# Optimizing a nanobody against a haloarchaeal sugar phosphate isomerase/epimerase, round by round

The target is a sugar phosphate isomerase/epimerase from Halobacteria. Residues are numbered sequentially along each chain shown.

Target sequence: MHTAIQLYTIRALERPLPELLEAVADTSLDGVEFAGLEGSDPAEVAATLERTGLEAVAAHAQREELEEDAEALTQTYATLGCDRIVLSWLDPEAFATHEAVEATADLLAGLGERVADAGGSFAYHNHDQEFTTLESGRDAFDVLFEHLEGEPVDIQLDAGWAVAAGRDPTALLERYGDRIDLLHLKDVDGDEPCGLGDGDLPLEACVDAARAADVEWLIYEYDNPADPAGALERDSAVMASLLE

Starting nanobody: QVQLVESGGGPVEAGGSLRLSCAASGRLFRYYFLAWFRQAPGKEREFLSVLNWGGSSTSIADSVKGRFTMSRDPAKITVYLQMNGLKPEDTAVYYCAAVEFPRSSRYYDADAYDDWGQGTQVTVSS

The two are predicted to dock like this:
Amino acid sequence: MHTAIQLYTIRALERPLPELLEAVADTSLDGVEFAGLEGSDPAEVAATLERTGLEAVAAHAQREELEEDAEALTQTYATLGCDRIVLSWLDPEAFATHEAVEATADLLAGLGERVADAGGSFAYHNHDQEFTTLESGRDAFDVLFEHLEGEPVDIQLDAGWAVAAGRDPTALLERYGDRIDLLHLKDVDGDEPCGLGDGDLPLEACVDAARAADVEWLIYEYDNPADPAGALERDSAVMASLLE
Amino acid sequence: QVQLVESGGGPVEAGGSLRLSCAASGRLFRYYFLAWFRQAPGKEREFLSVLNWGGSSTSIADSVKGRFTMSRDPAKITVYLQMNGLKPEDTAVYYCAAVEFPRSSRYYDADAYDDWGQGTQVTVSS
Repeated sequence: MHTAIQLYTIRALERPLPELLEAVADTSLDGVEFAGLEGSDPAEVAATLERTGLEAVAAHAQREELEEDAEALTQTYATLGCDRIVLSWLDPEAFATHEAVEATADLLAGLGERVADAGGSFAYHNHDQEFTTLESGRDAFDVLFEHLEGEPVDIQLDAGWAVAAGRDPTALLERYGDRIDLLHLKDVDGDEPCGLGDGDLPLEACVDAARAADVEWLIYEYDNPADPAGALERDSAVMASLLE
Repeated sequence: QVQLVESGGGPVEAGGSLRLSCAASGRLFRYYFLAWFRQAPGKEREFLSVLNWGGSSTSIADSVKGRFTMSRDPAKITVYLQMNGLKPEDTAVYYCAAVEFPRSSRYYDADAYDDWGQGTQVTVSS
């Protein structure tokens, strides 16, 4: 397994993306996950990745970006050596009923096919709304991925949001592990993001379950640290210690 | 953290229309959500609509679906609430609120929002 950071974690440094990459390169992390390019020149970003040796693991995208031009988006990230595109958000209405979940499955399958046709791979990233209990008594998450069986849609499991929803991330890794290459390690205290080890996430159990599931990347995210630079330094060291 | 300033409220006759604006100052990052709430006298704040700043998708409360529409202008860092077919029961103080996502499906809940405008009064006469 390798370690990365979701760059949204350090957005409040308000630095150009190449400078954020240099900050990550000073840690033990092996790669980064993008939250958009934020107006940076892709060629400059690519040069910085090459110089630092950081891997471009995946990119979060919004639904609207993918609907507008999934091919162009995929091709842009391909110039960075990034072939994994992740849809990061769908509204709670997408998971409110069995009918809504079926429509969501159709949407995701279509986006996954478009990304695959452009040479990439596609995953969906959960928050807590995917764990809505449907009228049948089943979680919307389970019904969704049942409908997506055989479709080009992988799971990026956010373990912190699963905990915030009252779900066991180790059970999810056991159940869905063959569809999970990317795991977000996000710690939460209740439903509030926090630094790794400060919350309710069973960190060691999640890493053991991820290893057993052949997860390729552990991706650190902390949504709103008061000290982004300090969080990067501290939690990158926690990430490294979890692998040893 | 962002500062939010609502405008466009005022008196309007029943059946009329108003367009509210909420201008944001400060950096709106990719996963900001902006919402409209209203509070009638003696009532709790009521969710009306929410928009993902990094995208174009919106959600709107059933109570106003078909009459109210939310939109944005990225160049002006502004969101709008277009209100049509106004009724006396729409009389309230209308608030703009903001929070960063991907935090939670709680975006219907006023307590999920970190930044609030001071509100703009809408008064619908019969």

Every structure and every binding outcome below came from computation; nothing was measured at the bench.

## 1. Y32R and F101G

This round put arginine at Tyr32 in CDR1 and glycine at Phe101 in CDR3. The pair was predicted to be strongly damaging, so the starting design stayed the best design so far. Before the change, both binder side chains only grazed the target's Tyr8, a helix residue. The variant gave no reliable bound structure, so its new contacts are unknown. Glycine does remove a whole aromatic ring, but such light contacts don't explain so large a drop, and the two substitutions can't be separated.

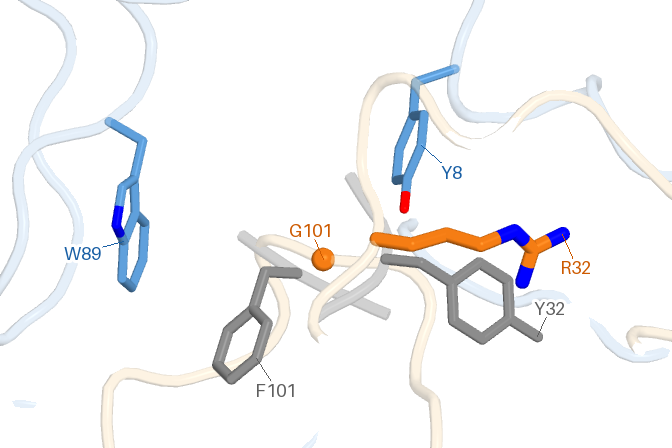
Close-up of Y32R and F101G, with the old side chains in gray, the new ones in orange, and the target's Tyr8 and Trp89 in blue. In every panel, a dashed line is a polar contact in that particular model; the text follows the consensus of the predictions, so the two can differ.

## 2. G55L and P102K

Here Gly55 in CDR2 became leucine and Pro102 in CDR3 became lysine. The double variant ranked far lower than the best design so far and was dropped. Gly55 had made only slight contact with the target's Gln62 and Glu64, while Pro102 had packed against the target's His127. No trustworthy pose emerged for the variant. One possible reason is that lysine's long, charged chain was a poor substitute for compact, nonpolar proline beside His127, though the bulkier residue at 55 may have been just as much to blame.

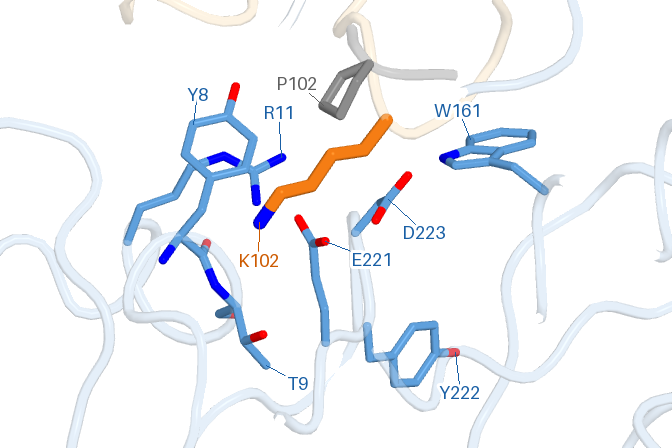
Close-up of P102K, with the variant laid onto the earlier design's pose and target residues including Arg11, Trp161 and Asp223 drawn.

## 3. S56Y and R103H

Ser56 in CDR2 was changed to tyrosine and Arg103 in CDR3 to histidine. Together they were predicted to be tolerated: the rank hardly moved, and the best design so far was kept. Ser56 had packed on the target's Glu64 and bonded to it through its own backbone; Tyr56 only skimmed that residue. Arg103 had packed on the target's Trp161 and formed a salt bridge with its Glu192. His103 instead hydrogen-bonded to the target's Asp128 and packed on Asp128 and Asp191. Those new contacts may have made up for the lost ones, since histidine is also a polar partner for acidic residues.

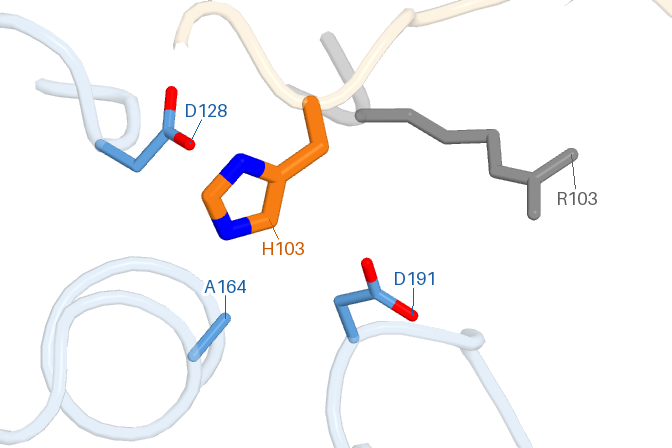
Close-up of R103H, with the old binder laid onto the new pose and the target's Asp128, Ala164 and Asp191 drawn.

## 4. Y31S and P102H

This time Tyr31 in CDR1 became serine and Pro102 in CDR3 became histidine. Predicted affinity decreased sharply, and neither substitution was carried forward. Tyr31 had packed on the target's Tyr8 and Ser88, with hydrogen bonds to both, the one to Tyr8 coming from the binder's backbone. Pro102 had again been resting on the target's His127. The variant's pose could not be modelled with confidence. Serine is probably too small to replace the packing of an aromatic ring, but the change at 102 could also have contributed.

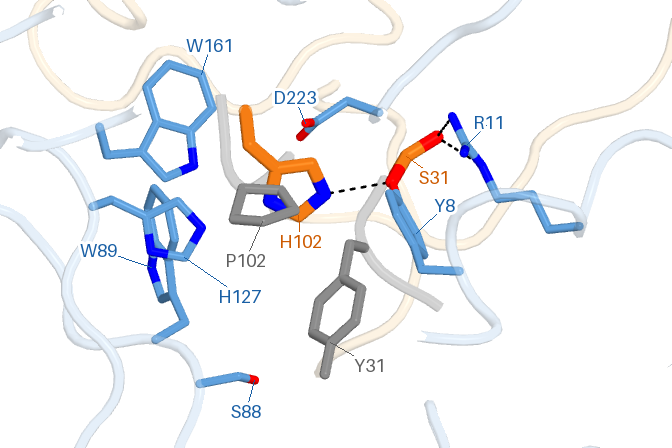
Close-up of Y31S and P102H, with target residues including Tyr8, Ser88 and His127 drawn.

## 5. S56G

A single substitution in CDR2 replaced Ser56 with glycine. It was predicted to be advantageous, ranking higher than the start, and became the best design so far. On paper this is surprising. Ser56 had packed on the target's Glu64 and made a backbone hydrogen bond to it, whereas Gly56 kept no steady contact with the target at all. The contacts therefore don't explain the gain. What the round does show is that the serine side chain was not needed for a good predicted result.

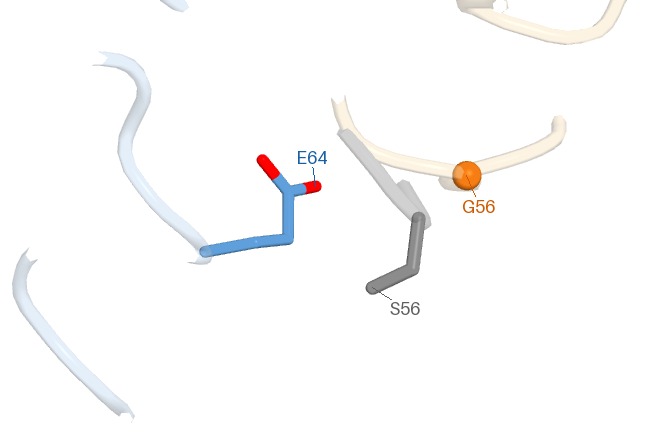
Close-up of S56G, with the target's Glu64 drawn.

## 6. F29Q and G55H

Starting from the Gly56 design, Phe29 in CDR1 became glutamine and Gly55 in CDR2 became histidine. The combination ranked far lower, so Phe29 and Gly55 stayed. Phe29 had packed on the target's Tyr8 and Arg11, both on a helix, while Gly55 had made only passing contact with the target's Gln62 and Glu64. The variant's bound structure was too uncertain to read. Glutamine is polar and has no ring, which may suit the Tyr8 side of this site poorly, but the histidine at 55 clouds the verdict.

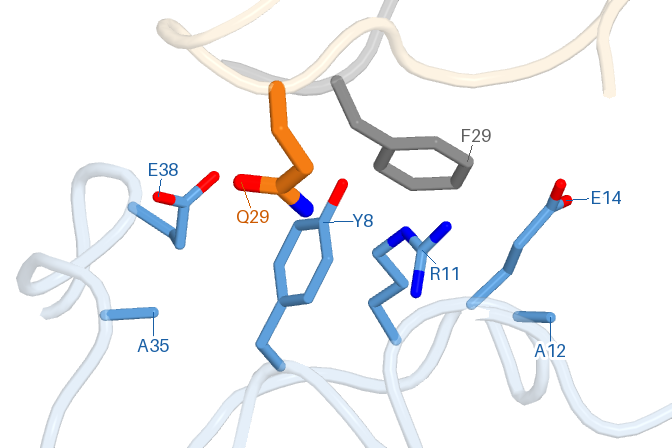
Close-up of F29Q, with target residues including Tyr8, Arg11 and Glu14 drawn.

## 7. Y31F and N52L

Tyr31 in CDR1 became phenylalanine, and Asn52 in CDR2 became leucine. Predicted affinity increased, and both were carried forward. Phe31 gave up the side-chain hydrogen bond to the target's Ser88 and the packing on Gln62, but it still packed on Tyr8 and Ser88, added Trp89, and made a backbone hydrogen bond to Tyr8. Asn52 had hydrogen-bonded to the target's Gln62; Leu52 packed on Gln62 and Trp89 instead. The likely benefit is more nonpolar surface against the target's Trp89, although the round can't say which substitution mattered more.

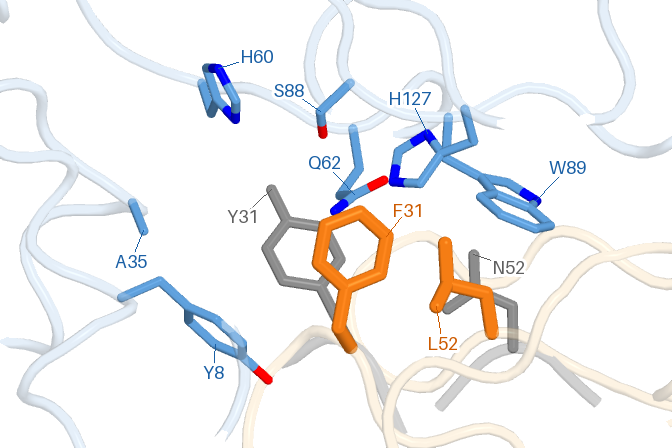
Close-up of Y31F and N52L, with target residues including Tyr8, Gln62, Ser88 and Trp89 drawn.

## 8. S104G and Y107I

Two CDR3 residues changed: Ser104 to glycine and Tyr107 to isoleucine. The pair was predicted to be highly advantageous and became the best design so far. Gly104 lost the serine's side-chain contacts with the target's Pro92, Asp128 and Gln129, but kept the backbone hydrogen bond to Asp128. Ile107 still packed on the target's Trp89 and Pro92, as the tyrosine had. Elsewhere, the binder's Arg30 gained a backbone hydrogen bond to Tyr8, Ser59 a hydrogen bond to Asp91, and Tyr108 packing on Pro92. Those gains may account for part of the improvement; credit can't be split between the two substitutions.

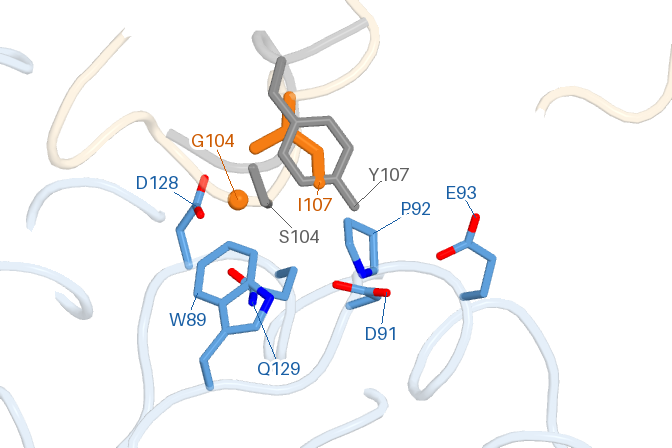
Close-up of S104G and Y107I, with target residues including Trp89, Pro92, Asp128 and Gln129 drawn.

## 9. R30S and I107L

Arg30 in CDR1 became serine, and the new Ile107 in CDR3 became leucine. The result ranked higher again, and both substitutions were kept. Arg30 had packed on the target's Tyr8 and Ala35, made a backbone hydrogen bond to Tyr8, and formed a salt bridge with Glu65. Ser30 retained only light contact with Tyr8 and Ala35. Leu107 packed on the target's Trp89 and Pro92 just as isoleucine had, while the binder's Ser57 lost a hydrogen bond to Asp91. The listed contacts shrank overall, so they don't explain the gain.

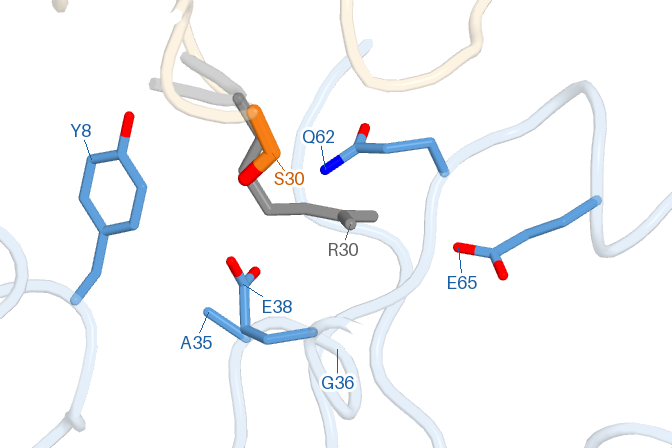
Close-up of R30S, with target residues including Tyr8, Ala35 and Glu65 drawn.

## 10. L52I and S105L

Leu52 in CDR2 was swapped for isoleucine, and Ser105 in CDR3 for leucine. This was predicted to be severely damaging, and the best design so far stood. Leu52 had packed on the target's Gln62 and Trp89. Ser105 had hydrogen-bonded to the target's Asp128 with both its backbone and its side chain. No dependable pose was obtained for the variant. Leucine at 105 cannot supply a side-chain hydrogen bond to Asp128, which is a plausible cause, but the isoleucine was never tested alone.

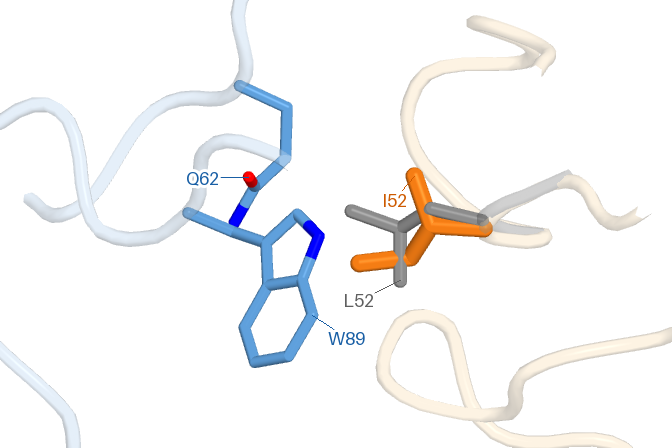
Close-up of L52I, with the variant laid onto the earlier design's pose and the target's Gln62 and Trp89 drawn.

## 11. E100Y

Only Glu100 in CDR3 changed, to tyrosine. Predicted affinity fell steeply, and here the loss belongs to one substitution. Glu100 had formed a salt bridge with the target's Arg11, as well as packing on and hydrogen-bonding to Tyr8. Tyr100 kept just a backbone hydrogen bond to Tyr8. The binder's Phe29 also lost its packing on Tyr8, while its Arg106 gained a salt bridge with the target's Asp191. The simplest inference is that neutral tyrosine could not replace glutamate's negative charge opposite Arg11.

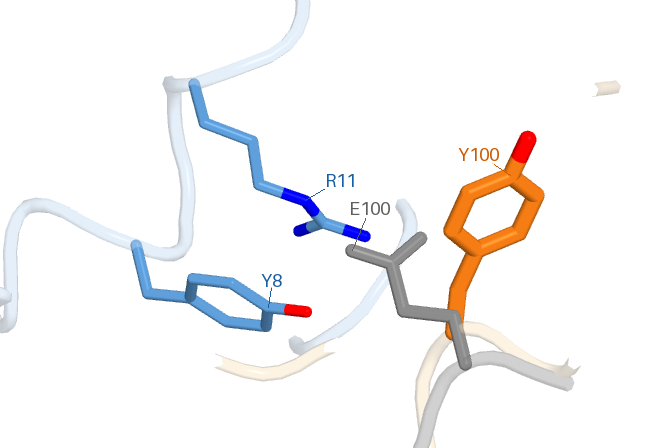
Close-up of E100Y, with the target's Tyr8 and Arg11 drawn.

## 12. G54H and G104N

Gly54 in CDR2 became histidine, and Gly104 in CDR3 became asparagine. The variant ranked far lower and was set aside. His54 only brushed the target's Gln62 and Glu65. Asn104 actually looked busier than glycine: it kept the backbone hydrogen bond to the target's Asp128, added a hydrogen bond to Trp89, and packed on Gln129. The binder's Leu107, however, lost its packing on Trp89. Extra bulk at 104 may have disturbed that neighboring contact, though the histidine at 54 might also have played a part.

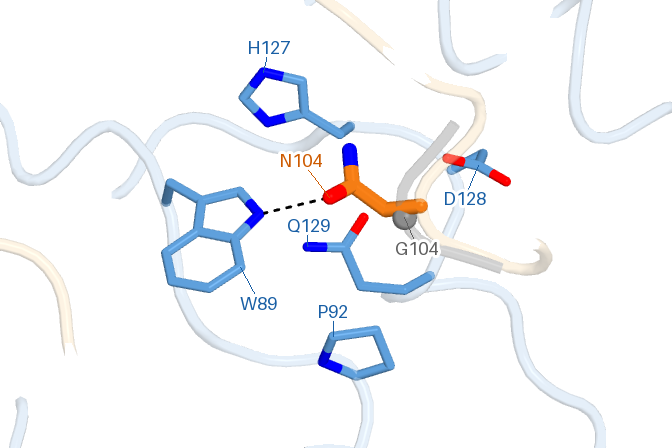
Close-up of G104N, with target residues including Trp89, Asp128 and Gln129 drawn.

## 13. S59H and E100Y

Ser59 in CDR2 became histidine, and Glu100 in CDR3 was again changed to tyrosine. The pair was predicted to be strongly damaging, leaving the best design so far in place. Ser59's hydrogen bond to the target's Asp91 gave way to a faint touch on Glu93. Tyr100 packed on Tyr8 but lost the salt bridge with Arg11. The binder's Phe31 and Leu52 both lost packing on Trp89. Losing the charge pair with Arg11 probably weighed heavily, as E100Y had fared badly by itself; the effect of S59H remains unknown.

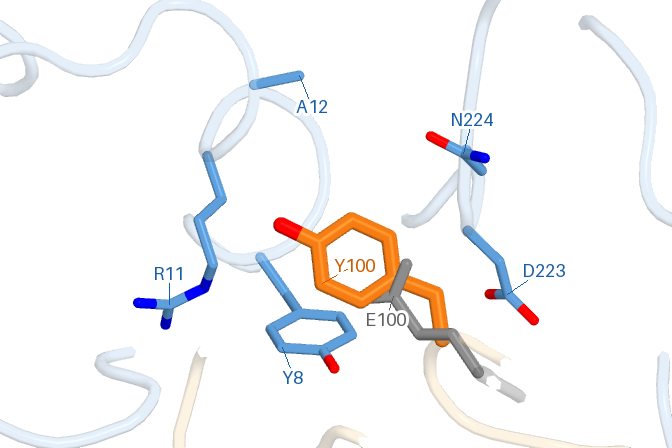
Close-up of E100Y, with target residues including Tyr8, Arg11 and Asp223 drawn.

## 14. F101W

Phe101 in CDR3 became tryptophan, with nothing else altered. Even this aromatic-for-aromatic swap ranked far lower, so phenylalanine was retained. Phe101 had packed on the target's Tyr8 and Asp223; Trp101 packed on Tyr8 only. The whole binding pose shifted, and contacts were lost from Phe31 to the target's His127, from Leu52 to Gln62, and from Tyr108 to Pro92. Tryptophan is larger than phenylalanine, and the site may not have had room for it without moving the binder.

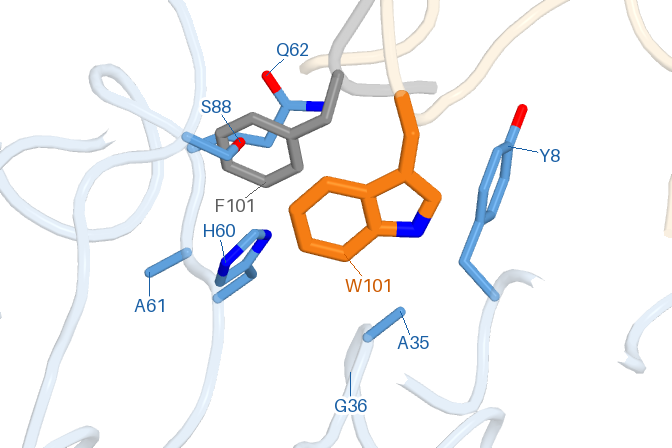
Close-up of F101W, with the old binder laid onto the new pose and target residues including Tyr8, Ala35 and Gln62 drawn.

## 15. F29Y and S105A

Phe29 in CDR1 became tyrosine, and Ser105 in CDR3 became alanine. Predicted affinity dropped by a large margin, and neither was kept. Phe29 had packed on the target's Tyr8, Arg11 and Glu14. Tyr29 hydrogen-bonded to the backbone of Arg11 and packed on Arg11 and Glu38, losing Tyr8. Ala105 lost both hydrogen bonds to Asp128. The pose moved, and the binder's Phe31 lost contact with Trp89 and His127. Alanine has no polar side-chain group with which to hold Asp128, which may be part of the reason, but F29Y was changed at the same time.

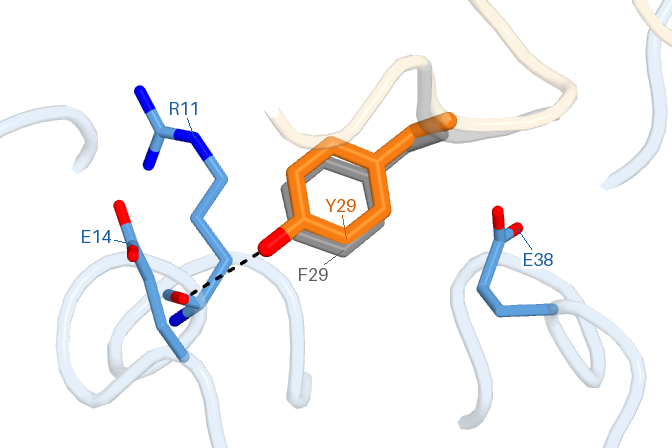
Close-up of F29Y, with the old binder laid onto the new pose and the target's Arg11, Glu14 and Glu38 drawn.

## 16. F29L and R103G

Phe29 in CDR1 became leucine, and Arg103 in CDR3 became glycine. The double substitution was predicted to be highly damaging and was not carried forward. Leu29 packed only on the target's Arg11, losing Tyr8 and Glu14. Arg103 had formed salt bridges with the target's Asp128 and Asp191, packed on Trp161 and Asp191, and hydrogen-bonded to the backbone of Ala164; Gly103 merely grazed Asp128 and Trp161. Removing a positive charge that faced two acidic residues is a likely contributor, with the loss at 29 as another candidate.

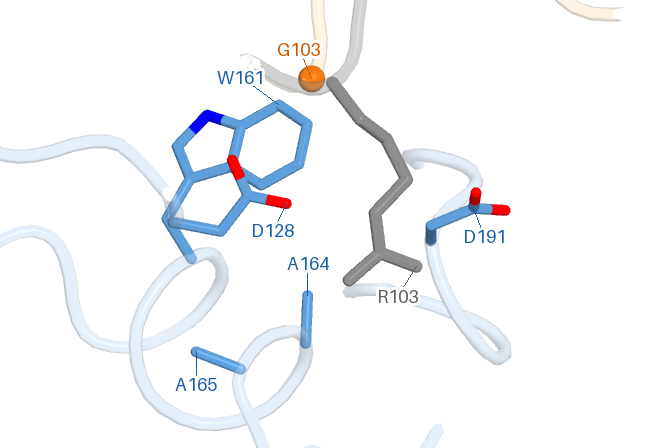
Close-up of R103G, with target residues including Asp128, Trp161 and Asp191 drawn.

## The final design

The best design overall was the one that emerged from round 9. It carried R30S, Y31F, N52L, S56G, S104G and Y107L relative to the start, and it ranked far higher in the predictions.

Final nanobody: QVQLVESGGGPVEAGGSLRLSCAASGRLFSFYFLAWFRQAPGKEREFLSVLLWGGGSTSIADSVKGRFTMSRDPAKITVYLQMNGLKPEDTAVYYCAAVEFPRGSRLYDADAYDDWGQGTQVTVSS

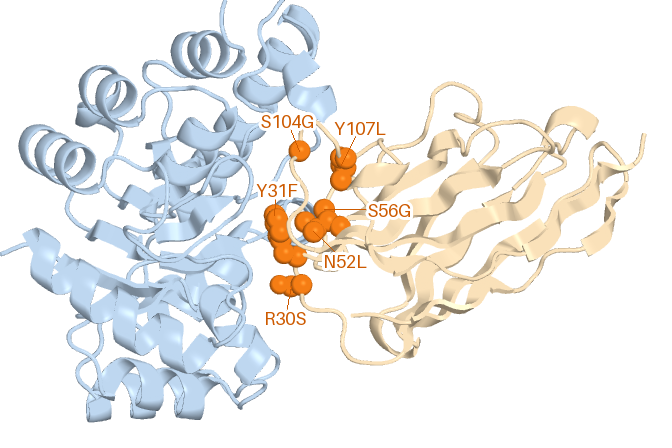
The whole final complex, with the target in pale blue, the binder in pale orange, and the side chains that differ from the start as orange spheres.

## What this target wants from a binder

The predictions favor a nonpolar center around the target's Tyr8, Trp89 and Pro92. Phenylalanine at 31, leucine at 52 and leucine at 107 all served it in the final design. Phenylalanine looks best at 101, where tryptophan alone did serious harm. It also looks best at 29, where glutamine, tyrosine and leucine all appeared in poor variants, though never alone.

Around that center, charge and polarity matter. The clearest case is Glu100 opposite the target's Arg11: tyrosine there failed both alone and in a pair. Arg103 suits the acidic Asp128 and Asp191. Histidine was tolerated there in an earlier design, while glycine came with a large loss, so a side chain able to engage those acids seems preferable. Ser105 is worth keeping for its hydrogen bonds to Asp128, since leucine and alanine both accompanied steep drops.

Small residues are favored at some positions. Glycine at 56 helped on its own, and glycine at 104 was part of the largest single gain. Bulkier residues at 54 and 55 appeared only in failed pairs, which is a reason for caution rather than proof. The same goes for replacing Pro102.

Finally, more contacts did not always mean a better prediction. S56G and the R30S pair both ranked higher while losing contacts, so a contact list is best treated as a guide, not a score.